Engineer: A phenylalanine stands out from a helix at this site on the target, a Rubisco LSMT substrate-binding domain-containing protein from flowering plants.

The target is MKLELLSRHCTPTITDDMGFTSAENSFTLKEVRSAHGKGRGIPQSCRAYARVLCSKSPQEINDFAKEAAENDGRLARGPLRDTCREIEAHQFLLLRITELIYFYDASLKMSLDTVNKNASRHQMAYNVLRGELRVLKSAAAWLETYCKKLLNAS

The starting 68-residue minibinder is MTLRELLAAYKRVQIEYIASGGKGREELVKKFKELLEKIFEYLDNSPESDEEIEKIIDEFRDIKIILR

How does it sit?

Analyst: Two binder helices flank that residue, target Phe103, while a terminal strand pairs with target Phe27 and Leu29. Every structure and binding verdict here is computed, not measured.

Engineer: Is the F60M, D62N mutant predicted to bind less or more avidly than the starting design?

Analyst: About equally, so the start remains the current lead. Met60 gains packing on target Leu129, while Asn62 trades a salt bridge with target Lys30 for a backbone hydrogen bond to target Glu132. These may cancel.

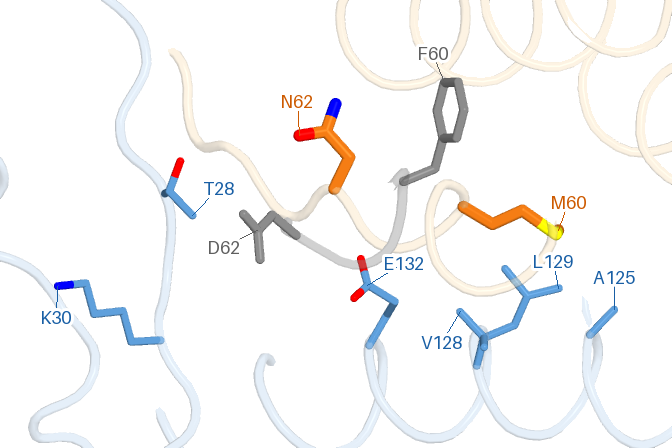
D62N and F60M near target Lys30, Leu129 and Glu132, with old side chains gray, new ones orange and target residues blue. These views use one predicted model apiece and draw its polar contacts as dashes; the text counts only contacts that most of the models share.

Engineer: Do F32L, F40I and D62L affect predicted binding?

Analyst: They seem to: it weakens, and no reliable pose emerges. The two phenylalanines pack on target Phe103 and His122 in the lead, and smaller side chains may cover less. Leu62 also cannot form a salt bridge.

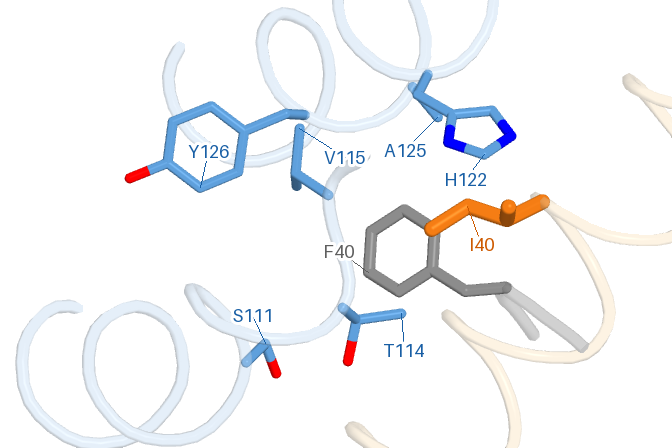
F40I beside target Val115, His122 and Tyr126.

Engineer: Are Y10I, L43Y and I65V a predicted improvement?

Analyst: No, a large regression, with the placement uncertain. Isoleucine cannot make Tyr10's hydrogen bond to target Glu132, and valine may reach target Leu29 poorly, but neither is tested alone.

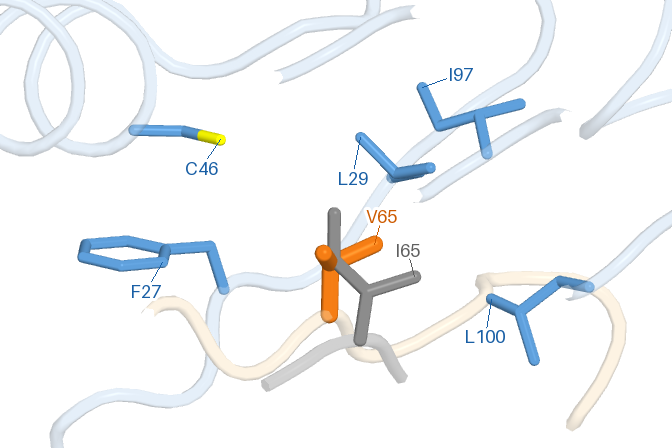
I65V beside target Phe27 and Leu29.

Engineer: Do L43K, D62N and I65V improve modelled recognition?

Analyst: No, it worsens, and the docking is unresolved. Lys43 puts a positive charge where leucine packs on target Arg121, so repulsion is plausible, though I65V is again a suspect.

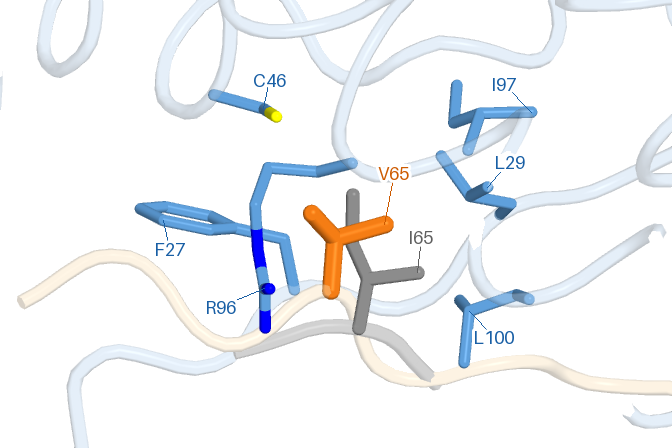
I65V among target Phe27, Leu29 and Ile97.

Engineer: With Y10R, I57V and I65Q, is predicted binding looser or tighter?

Analyst: Looser, without a trustworthy pose. Glutamine brings a polar group where Ile65 meets hydrophobic target Leu29, and valine shortens the side chain resting on target Val128. Either could cost packing.

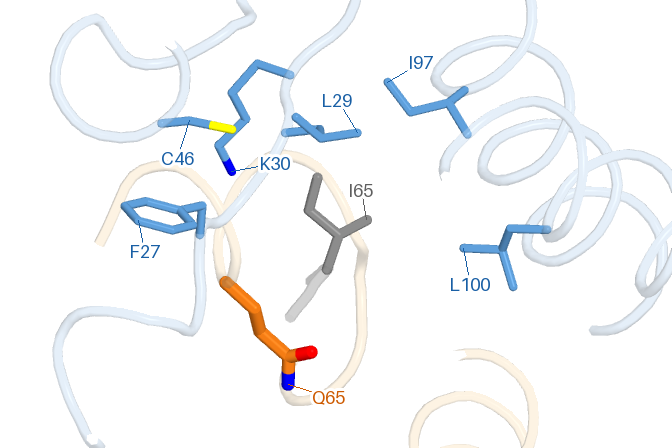
I65Q laid onto the earlier design's pose, near target Phe27 and Leu29.

Engineer: Do K11Q, A19Q and F60D alter predicted binding?

Analyst: Apparently: it weakens. Neutral Gln11 loses lysine's salt bridge with target Glu132, and none of the new residues holds a steady contact. Yet that bridge also vanishes in the F60M, D62N mutant without net cost, so it may not explain everything.

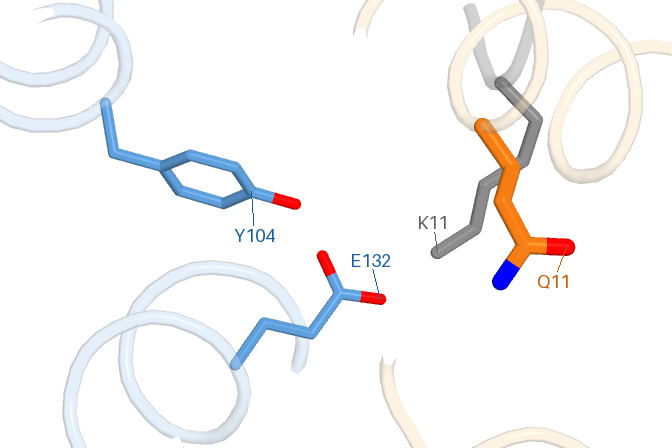
K11Q near target Tyr104 and Glu132.

Engineer: Do Y17G, I53E and I65W represent a computed improvement?

Analyst: No, a severe regression, and no dependable arrangement. Glycine removes the ring lying on target Glu99 and Phe103 and may loosen the helix, while tryptophan could crowd the strand pairing.

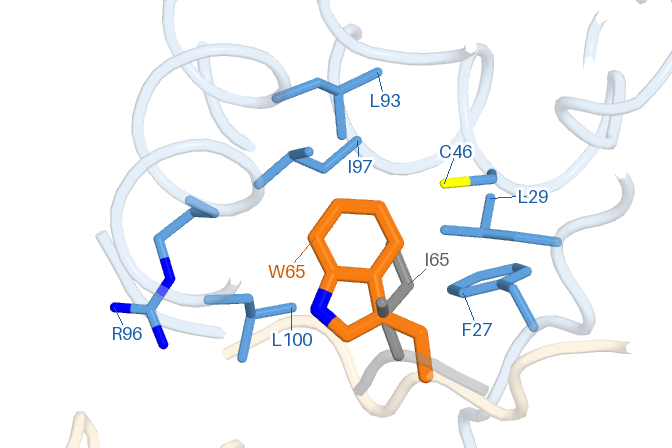
I65W among target Phe27, Leu29 and Ile97.

Engineer: Is recognition predicted to improve with R25V, K64Y and I65Y?

Analyst: No, it worsens, and the pose is doubtful. Tyrosines replace the residues touching target Thr28 and Leu29, possibly too much bulk for this strand. Valine also removes the arginine that packs on target Tyr102.

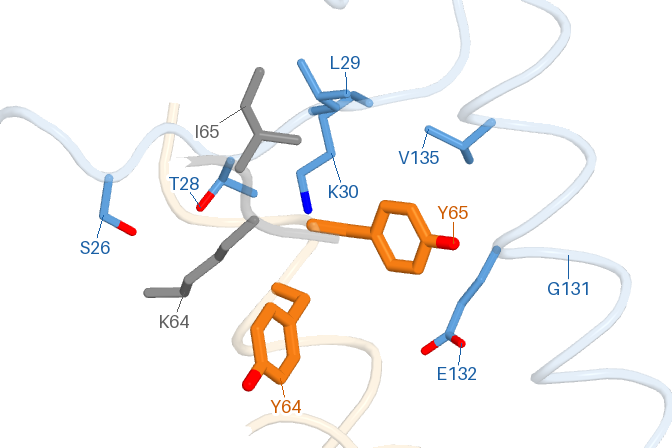
I65Y and K64Y laid onto the earlier design's pose, near target Thr28 and Leu29.

Engineer: Should S49G with E54D bind less or more avidly?

Analyst: More avidly, by prediction, making this the current lead. Asp54 packs on target Met124, which glutamate only grazes, and Gly49 stays marginal. Elsewhere, binder Tyr17 and Arg25 gain polar contacts with target Glu99, perhaps through a small repositioning.

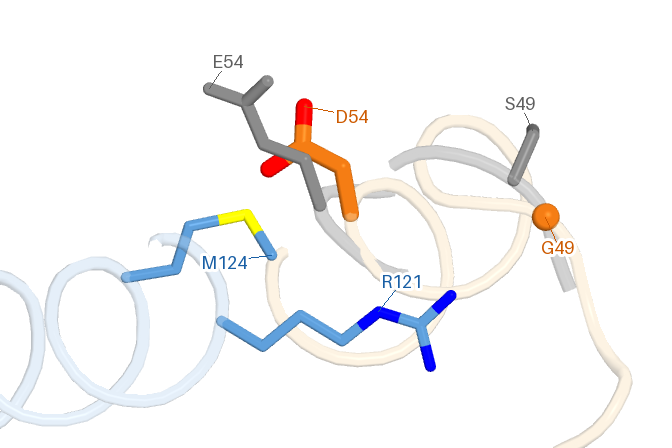
E54D and S49G near target Arg121 and Met124.

Engineer: Do Y17F, I18Q and I65L affect modelled binding?

Analyst: They seem to: it improves, and all are kept. Leu65 preserves the strand pairing and adds packing on target Arg96 and Ile97, suggesting a better hydrophobic fit. Phe17 retains the ring contacts without the hydroxyl, and Gln18 makes a backbone hydrogen bond to target Arg96. The credit cannot be divided.

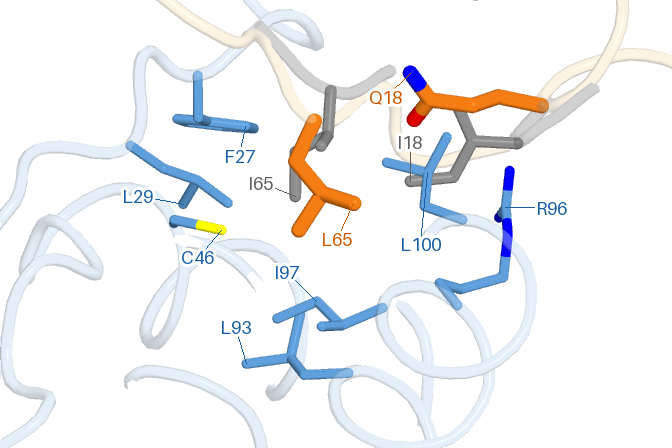
I65L and I18Q near target Leu29, Arg96 and Ile97.

Engineer: Are K33H, D54Q and K64R a predicted step forward?

Analyst: Yes, and they join the current lead. His33 keeps the packing on target Met110 and adds a hydrogen bond to target Ser111. Arg64 bonds to target Ser26 and Thr28, which lysine only brushes, and Gln54 rests on target Met124. These small hydroxyl side chains seem to suit polar partners.

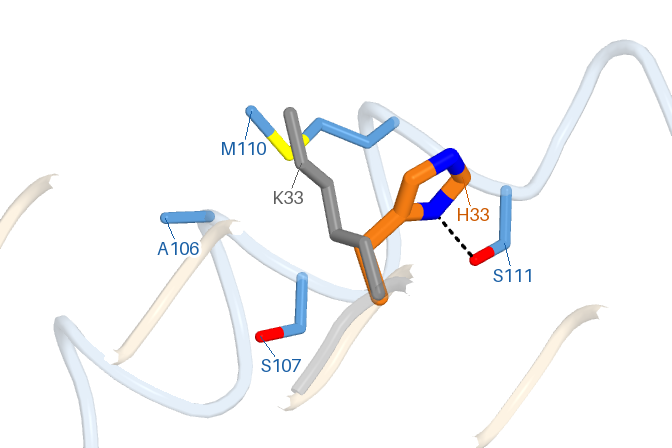
K33H beside target Met110 and Ser111.

Engineer: Do L36F, E37D and G49A confer better predicted recognition?

Analyst: No, it is essentially unaffected, so the lead stands. Phe36 extends its packing from target Leu129 to Ala125, and Asp37 bonds to target Thr114. Extra contacts need not bring a gain.

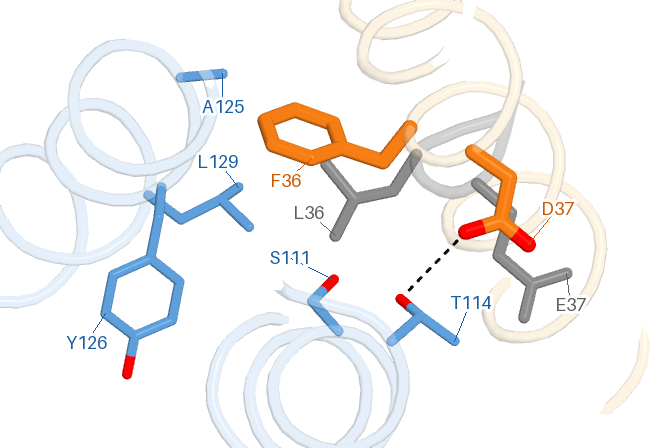
L36F and E37D near target Thr114, Ala125 and Leu129.

Engineer: Do F32Y, I53T and R64K loosen or tighten computed binding?

Analyst: They loosen it greatly. Lys64 forfeits arginine's hydrogen bonds, Thr53 makes no lasting contact, and binder Asp50 loses its salt bridge with target Arg121. Tyr32 still packs on target Phe103, though its hydroxyl may be costly to bury.

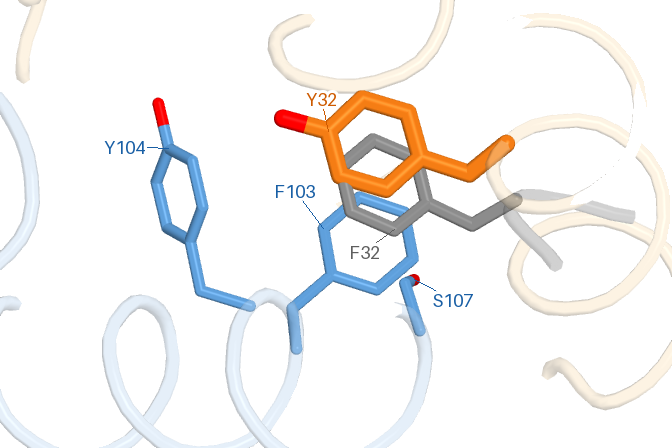
F32Y beside target Phe103, Tyr104 and Ser107.

Engineer: Do R25V, I53L and R68N change predicted binding?

Analyst: They seem to: it improves, giving a new current lead. Leu53 packs on target Met124, which isoleucine hardly reaches, a plausible hydrophobic gain. Val25 has no steady partner and Asn68 gives up packing on target Leu3, so their contacts explain little.

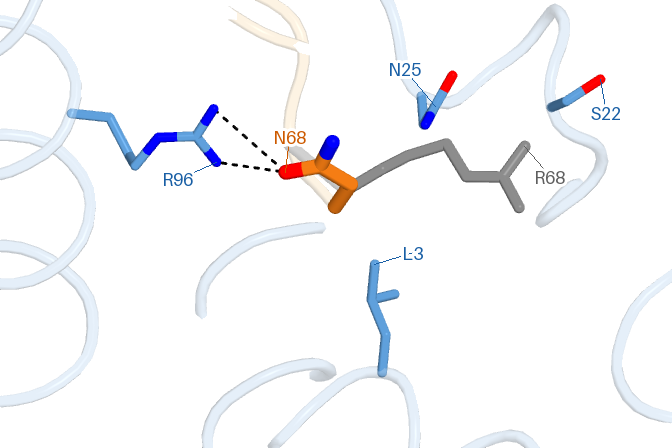
R68N near target Leu3, Asn25 and Arg96.

Engineer: Are Q18Y, Q54Y and N68T a modelled improvement?

Analyst: No, a large regression, with no convincing pose. In the lead, Gln18 touches target Arg96 and Leu100, and Gln54 bonds to target Asn127. Rigid rings may fit poorly where flexible amides sit.

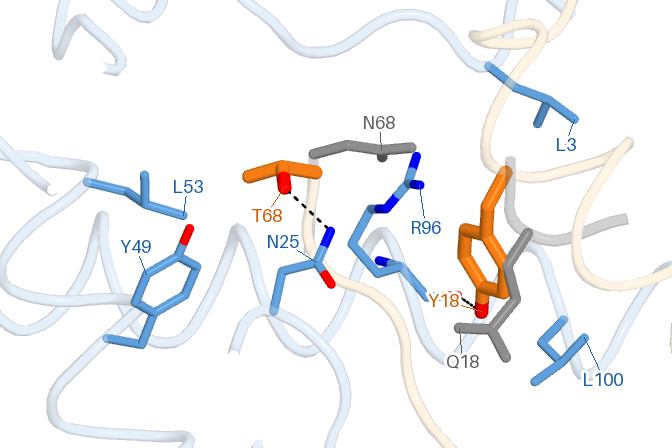
N68T and Q18Y near target Asn25, Arg96 and Leu100.

Engineer: Do K11R, F17A and F40Y improve predicted recognition?

Analyst: No, it worsens sharply. Arg11 keeps the salt bridge, but Ala17 loses target Glu99 and Leu100, and Tyr40 shifts from target Arg121 and Leu129 toward His122. Lost packing is the likely cause.

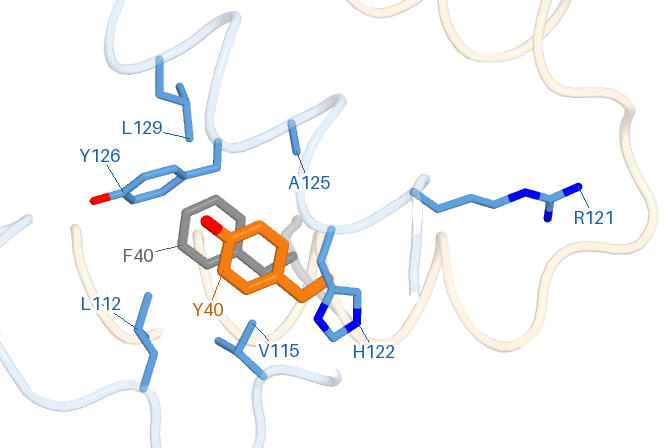
F40Y among target His122, Ala125 and Leu129.

Engineer: Is the Q18H, S46N, L67W mutant expected to bind less or more avidly?

Analyst: Far less avidly, in the prediction. Asn46 loses serine's backbone hydrogen bond to target His122, while His18 gains contact with target Arg96. Trp67 touches more of leucine's pocket around target Phe27 and Phe92 but loses a hydrogen bond to target Asn25. It may be oversized, though the contacts don't settle that.

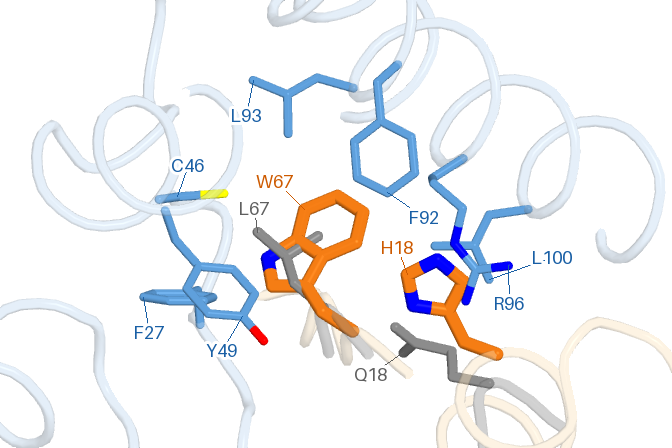
L67W and Q18H near target Phe27, Phe92 and Arg96.

Engineer: Do Q14A and I66V affect computed binding?

Analyst: They seem to: it weakens. Ala14 loses glutamine's hydrogen bond to target Tyr104 and most contact with target Leu100. Val66 keeps its backbone bond to target Arg96 but no longer packs on target Ser26. Both may simply be too short.

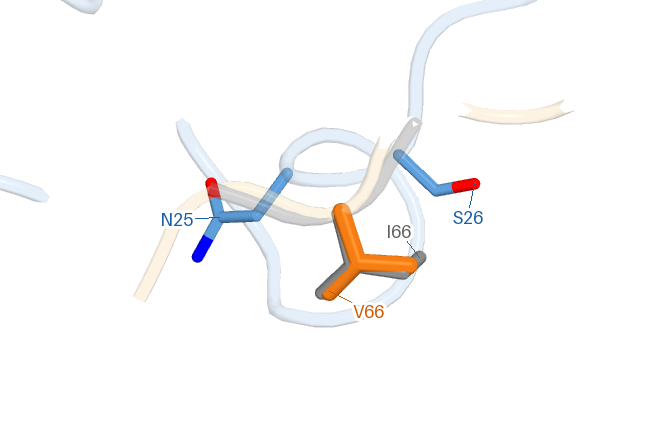
I66V beside target Asn25 and Ser26.

Engineer: Do L28Q, L36M and D50S represent a predicted improvement?

Analyst: No, a large regression. Polar Gln28 largely loses leucine's packing on target Phe103, perhaps the main cost. Met36 still meets target Leu129, and position 50 stays peripheral.

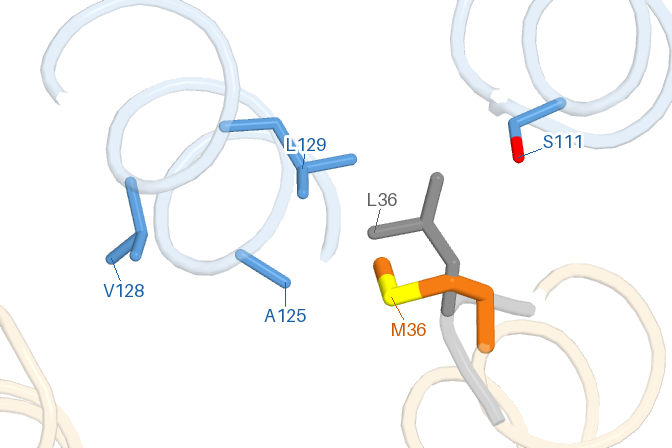
L36M near target Ala125 and Leu129.

Engineer: Which design is best overall?

Analyst: The current lead, from the R25V, I53L, R68N mutant. It also carries Y17F, I18Q, K33H, S49G, E54Q, K64R and I65L, and is predicted to bind far better than the start, with a confident interface.

Its sequence is MTLRELLAAYKRVQIEFQASGGKGVEELVKKFHELLEKIFEYLDNSPEGDEELQKIIDEFRDIRLILN

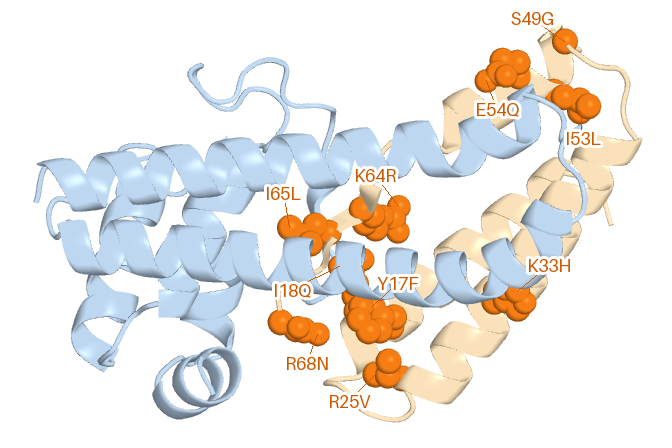
The final complex, target pale blue and binder pale orange, with side chains that differ from the start as orange spheres.

Engineer: What does this target want from a binder?

Analyst: The predictions favor hydrophobic cover for target Phe103, from binder Phe17, Leu28, Val29 and Phe32, and for target Met124 to Leu129, from binder Leu36, Phe40, Leu53 and Ile57. They favor a paired strand with medium-sized aliphatic side chains at binder 63, 65 and 67.

Around these, they favor hydrogen bonds from binder Gln14 to target Tyr104, His33 to target Ser111 and Arg64 to target Ser26, with salt bridges from binder Lys11 to target Glu132 and Asp62 to target Lys30.

Since substitutions come in groups, the cautions are inferences: avoid removing the ring at binder 17, making 28 polar, adding hydroxyls to the rings at 32 and 40, or putting large aromatics at 65 and 67.